# Antibody substitutions at a helix and loop of a Bartonella heavy-metal-associated domain

An aspartate in a loop just past the end of a helix marked the site on the target, a heavy-metal-associated domain-containing protein from an unclassified Bartonella. The binder was an antibody Fv, numbered sequentially along each chain. Every structure and outcome here reflects a computational prediction of the interface, not a laboratory measurement.

Target sequence: MSENADIVFRVADMTCGHCVKSVTNAIVEALPNAIVKADVASHLVTVSGTQDAAKVKQAIIDADYTPEAV

Starting design: VH: EVQLVESGGDLVKPGGSLKLSCAASGFIIRNDRMSWVRQTPDKRLEWVATILPAVDETYYPDTVKGRFTISRDNAKNTLYLQMSSLKSEDTAMYYCTRSERSPDRPGRGFDYWGQGTSVTVSS VL: NIMMTQSPSSLAVSAGEKVTMNCKSSQSLYSSSKGINDLAWYQQKPGQSPKLLIYWASTRYSGVPDRFTGSGSGTDFTLTISSVQTEDLAVYYCHQHLYVSRQTFGGGTKLEIK

That aspartate, target Asp64, initially formed salt bridges with heavy Arg33 and light Lys34 and lay near the like-charged light Asp38. Heavy Leu52 and light Val100 rested against target Ile61. Each step altered the template, meaning the best design up to that point.

## The Asp64 loop and its flanks

In step 1, with heavy R33P + E57L present, predicted binding appeared greatly diminished. Heavy Arg33 had paired with target Asp64 and hydrogen-bonded to the Ile61 backbone, while heavy Glu57 had paired with target Lys57. The variant could not be placed reliably, plausibly because neither replacement could form a salt bridge.

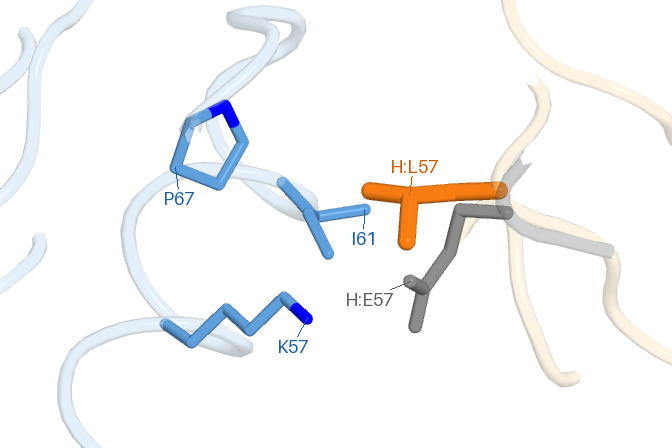
Heavy E57L near target Lys57, Ile61 and Pro67, with the old side chain gray, the new one orange and target residues blue. In every panel, a dashed line is a polar contact in that particular model; the text follows the consensus of the predictions, so the two can differ.

In step 2, the complex bearing heavy R33G + Y59P + R101S and light S32N was predicted to be much looser than the template's. Heavy Arg101 had packed against and hydrogen-bonded to target Asp64 and Tyr65, and light Ser32 had bonded to target Glu29. No dependable pose emerged; removing the arginines probably deprived the loop of support.

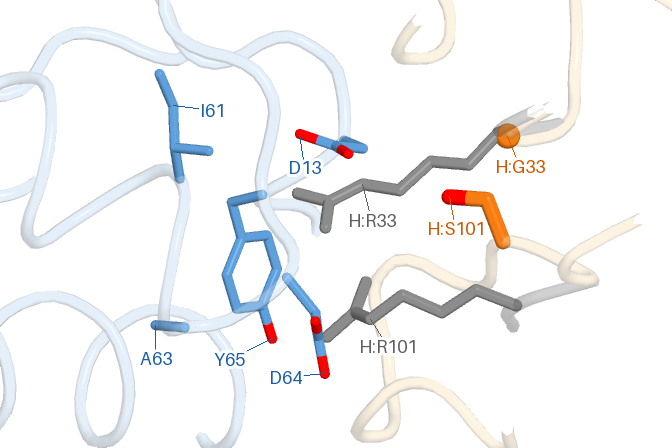
Heavy R101S + R33G, overlaid on the template's pose, near target Ile61, Asp64 and Tyr65.

Step 3 introduced heavy D104E and light S33F + Y99H + V100D, and the computed verdict was strongly destabilizing for binding. Light Ser33 had sat against target Asn25 and Ala26, light Tyr99 against target Asp62, and light Val100 against target Ile61. The new contacts were uncertain, but replacing valine with an acid beside Asp62 may have traded hydrophobic packing for repulsion.

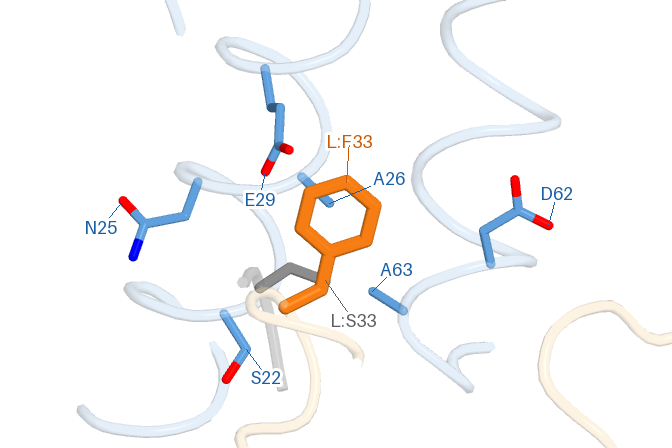
Light S33F near target Ser22, Asn25 and Ala26.

In step 4, the predicted affinity of the heavy R33L + D104I and light S33D + Y99K variant decreased sharply. Its binding mode was unresolved. Leucine could not reproduce the salt bridge from heavy Arg33 to target Asp64, and light Asp33 may have been repelled by target Glu29.

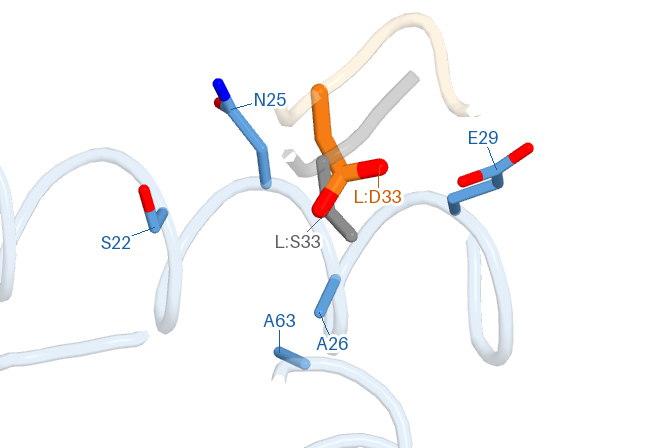
Light S33D, overlaid on the template's pose, near target Asn25, Ala26 and Glu29.

Step 5, heavy Y59V + R101G, was modelled as unfavorable and gave no trustworthy pose. Heavy Tyr59 had only grazed target Gln58 and Ile61, so the loss of heavy Arg101's hold on target Asp64 and Tyr65 seemed the likelier cause, although the substitutions were not separated.

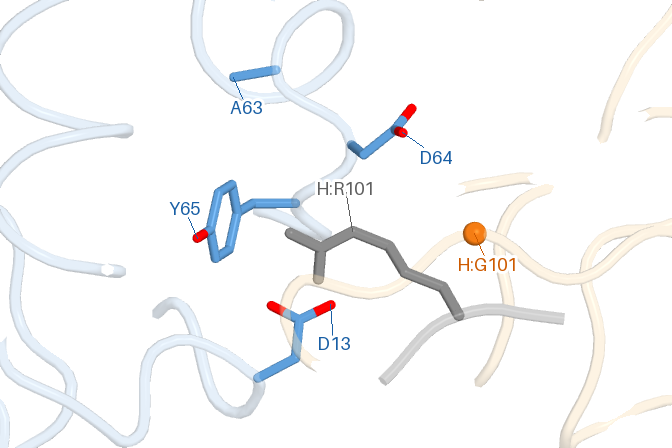
Heavy R101G near target Asp13, Asp64 and Tyr65.

In step 6, with heavy R33M + G107W and light S33R + L98R present, predicted binding appeared severely diminished. The backbone of heavy Gly107 had hydrogen-bonded to target Asp64, and light Leu98 had brushed target Asp62. Without a reliable structure, crowding by the larger side chains could not be distinguished from the loss of heavy Arg33's charge.

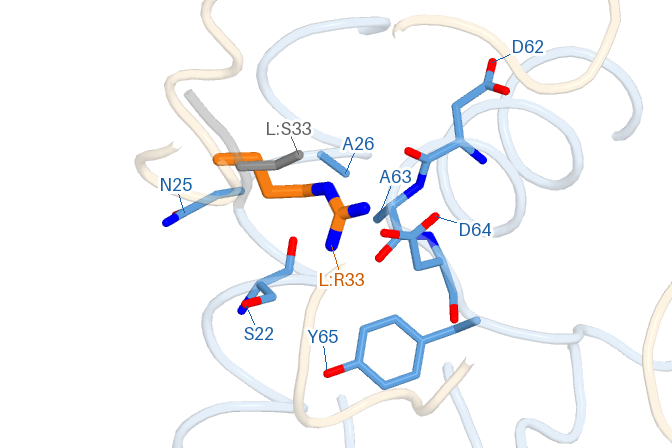
Light S33R, overlaid on the template's pose, near target Ser22, Ala26 and Asp62.

In step 7, the complex bearing heavy Y59I + R101N + P103V and light K34Y was expected to be far looser. Light Lys34 had bonded to the target's Asp62 backbone, lain along Ala63 and paired with Asp64; the heavy Pro103 backbone had bonded to target Tyr65. The variant found no settled position, perhaps because both chains lost positive charge around Asp64.

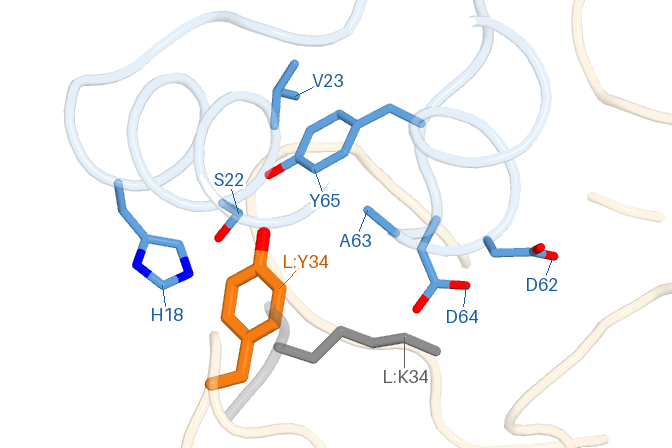
Light K34Y, overlaid on the template's pose, near target Asp62, Ala63 and Asp64.

## The Ser22 to Glu29 helix and neighboring contacts

Step 8 introduced light S32H + S33F, which was computed to destabilize binding. Light Ser32 had hydrogen-bonded to target Glu29, while light Ser33 had approached the helix closely enough for its backbone to bond to target Ser22. Rings may have obstructed that approach, though their placement remained uncertain.

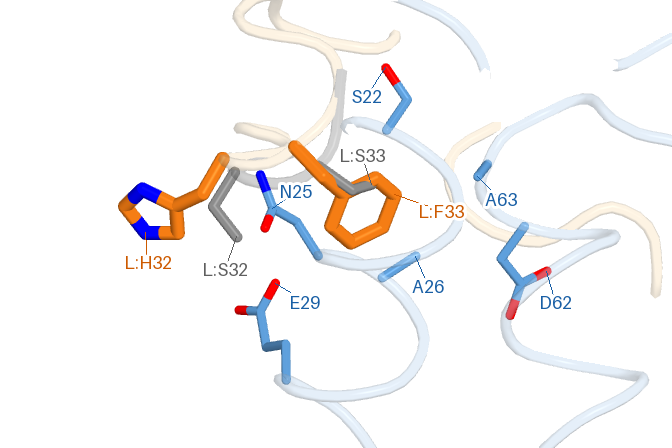
Light S32H + S33F near target Ser22, Ala26 and Glu29.

In step 9, the predicted affinity of the heavy Y59R and light S33E variant fell steeply, and no convincing pose remained. Glutamate put length and negative charge where light Ser33 had fitted against target Asn25 and Ala26. The heavy-chain arginine, near hydrophobic target Ile61, could also have contributed.

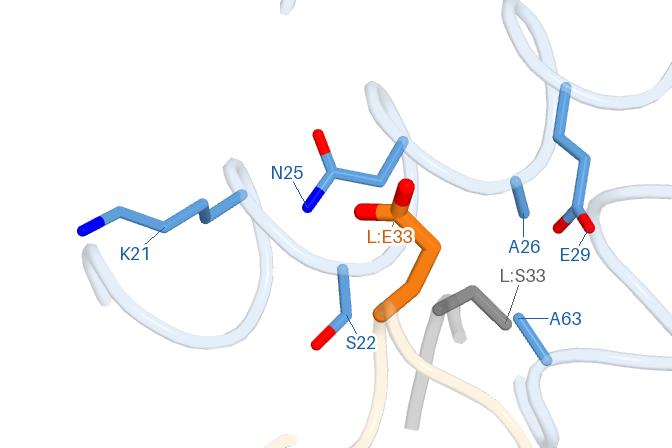
Light S33E, overlaid on the template's pose, near target Asn25, Ala26 and Glu29.

Step 10, heavy L52N with light S32F + S33K + Y99S, was modelled as unfavorable. Small polar residues replaced heavy Leu52 and light Tyr99, which had covered target Ile61 and Asp62, while bulky ones replaced the helix-facing serines. Lost packing and crowding were both plausible, but the new geometry was undetermined.

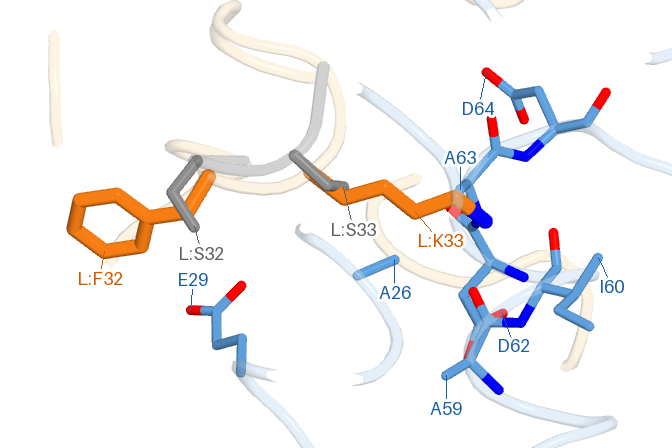
Light S32F + S33K, overlaid on the template's pose, near target Ala26, Glu29 and Asp62.

Step 11 introduced heavy G107L and light S33A, and the computed verdict was strongly stabilizing for binding. Heavy Leu107 kept the backbone hydrogen bond to target Asp64 and added packing against it. Light Ala33 preserved the contacts with target Ser22, Asn25 and Ala26, suggesting that the serine hydroxyl was dispensable. Heavy Arg33 lost its salt bridge to target Asp64, a cost that a closer nonpolar fit may have outweighed. This variant replaced the starting design as the template.

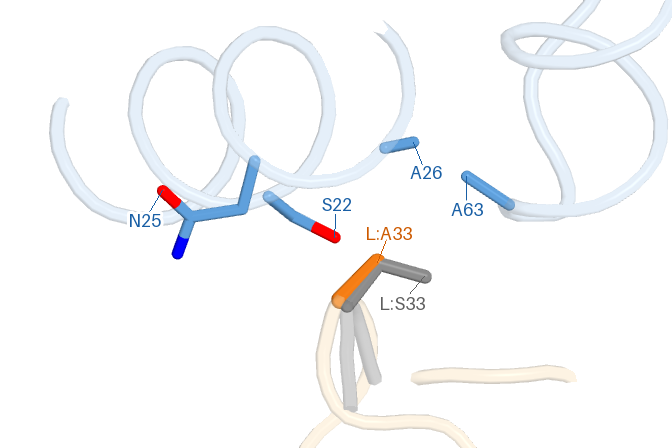
Light S33A near target Ser22, Asn25 and Ala26.

## The surroundings of Asp64 and Asp13

In step 12, the predicted affinity of the heavy N31D + Y59V + S102K and light H97R variant increased. Light Arg97 formed a salt bridge with target Asp64, whereas histidine had made no persistent contact. Heavy Arg33 regained its own bridge to target Asp64, packed against it and bonded to the Tyr65 backbone. Heavy positions 31 and 102 stayed out of steady contact, and packing by heavy residue 59 on target Ile61 and by light Tyr99 on target Asp62 lapsed. Better charge pairing offered a likely explanation, though no substitution was isolated. All four were carried forward.

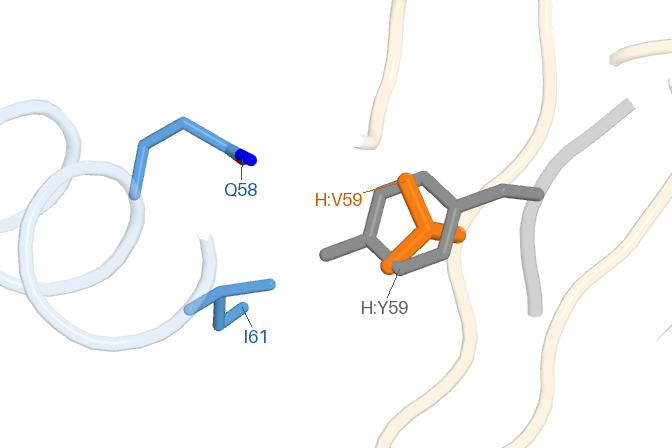
Heavy Y59V near target Gln58 and Ile61.

Step 13, heavy P53W + P103M + P106V with light L98I, was modelled as highly unfavorable. Heavy Trp53 packed against target Ala12, Asp13 and Thr66 and hydrogen-bonded to Asp13 and Thr66, where proline had only skimmed Thr66. However, heavy Met103 lost the backbone bond to target Tyr65, and heavy Arg101 lost its hold on target Asp64 and a salt bridge it had by then formed with Asp13. Removing prolines may have loosened CDR-H3 at a cost the new contacts could not repay.

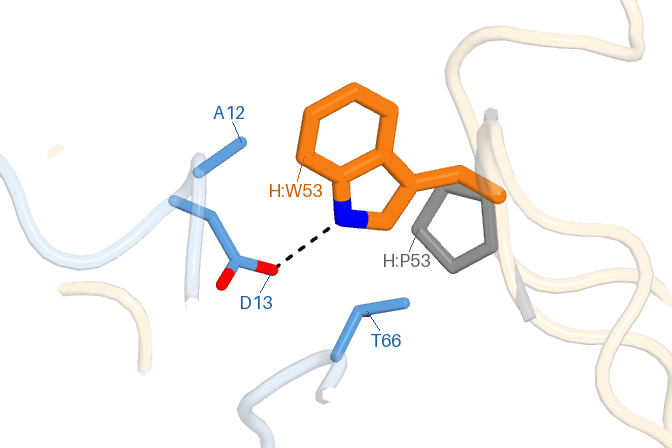
Heavy P53W near target Ala12, Asp13 and Thr66.

## The helical faces at Ala26 and Ile61

In step 14, with light L29V + A33P present, predicted binding appeared enhanced. Light Pro33 kept the backbone bond to target Ser22 and shifted its packing from Asn25 and Ala26 to Ala26 and Glu29, while light Ser32 lost its bond to target Glu29. Light residue 29 made no lasting contact in either form. A compact ring may have stiffened CDR-L1 without crowding the helix, although an indirect effect of valine remained possible. Both substitutions entered the template.

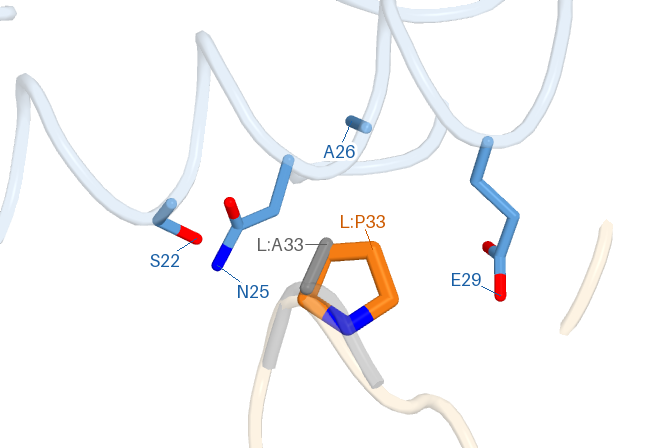
Light A33P near target Ser22, Ala26 and Glu29.

In step 15, the complex bearing heavy L52T + P103N and light P33K + K34R was predicted to be much looser. Heavy Leu52 had covered target Ile61 and Thr66, heavy Pro103 had met target Asp13 and Tyr65, and light Pro33 had lain on the helix. With no credible pose, the cause was unclear, but retaining positive charge at light position 34 was not sufficient.

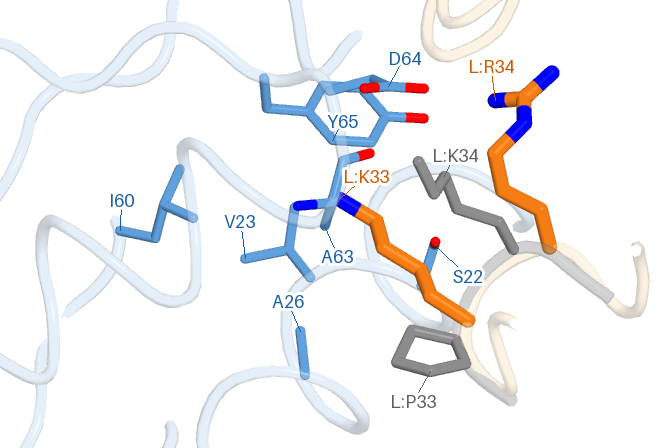
Light P33K + K34R, overlaid on the template's pose, near target Ser22, Ala26 and Asp64.

Step 16 introduced heavy L52P + D104N + L107Q and light R97S, and the computed verdict was strongly destabilizing for binding. The variant could not be positioned with confidence. It lacked light Arg97's charge and heavy Leu107's nonpolar surface at target Asp64, as well as the leucine over target Ile61 and Thr66; any of these losses could have mattered.

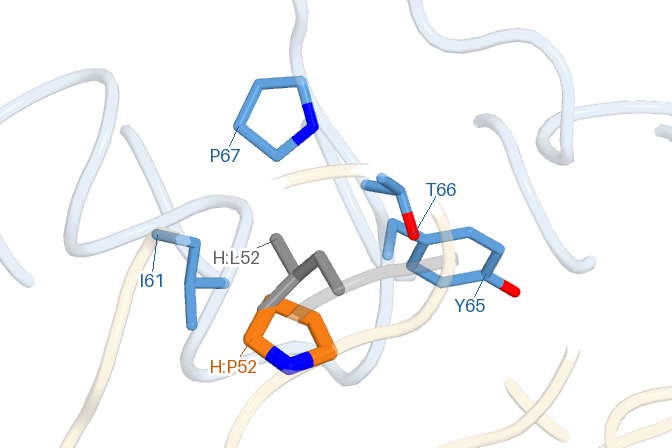
Heavy L52P near target Ile61, Tyr65 and Thr66.

## The interface as a whole

The best design came from step 14 and was predicted to bind far better than the start, with a confidently modelled interface in which heavy Val59 now touched target Ile61. It carried heavy N31D + Y59V + S102K + G107L and light L29V + S33P + H97R.

Final design: VH: EVQLVESGGDLVKPGGSLKLSCAASGFIIRDDRMSWVRQTPDKRLEWVATILPAVDETVYPDTVKGRFTISRDNAKNTLYLQMSSLKSEDTAMYYCTRSERKPDRPLRGFDYWGQGTSVTVSS VL: NIMMTQSPSSLAVSAGEKVTMNCKSSQSVYSSPKGINDLAWYQQKPGQSPKLLIYWASTRYSGVPDRFTGSGSGTDFTLTISSVQTEDLAVYYCHQRLYVSRQTFGGGTKLEIK

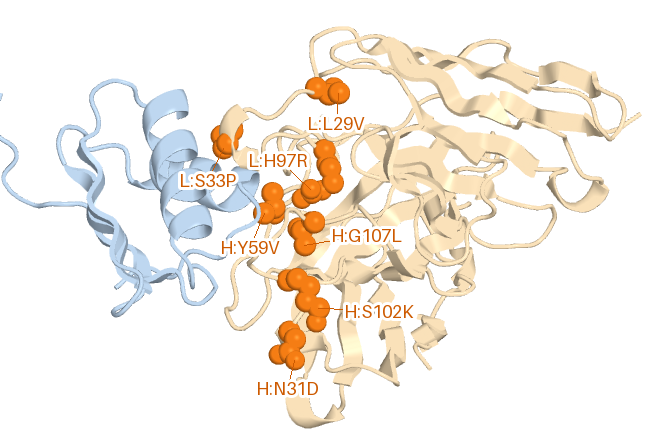
The final complex, with the target pale blue, the binder pale orange and side chains that differ from the start as orange spheres.

The predictions favored surrounding target Asp64 with positive side chains: heavy Arg33, light Lys34 and light Arg97 as salt-bridge partners, and heavy Arg101 holding its backbone while pairing with target Asp13. They also favored aliphatic packing by heavy Leu107 on target Asp64, heavy Leu52 and light Val100 on target Ile61, and heavy Val55 on target Thr66, with heavy Glu57 opposite target Lys57. Light position 33 suited a compact residue such as alanine or proline.

Because substitutions always came in groups, these preferences remained inferences. The changes to avoid, as predicted, were bulky or charged residues at light position 33, removal of the basic residues around target Asp64, replacement of heavy Leu52, and loss of the CDR-H3 prolines, even when accompanied by new contacts at the rim.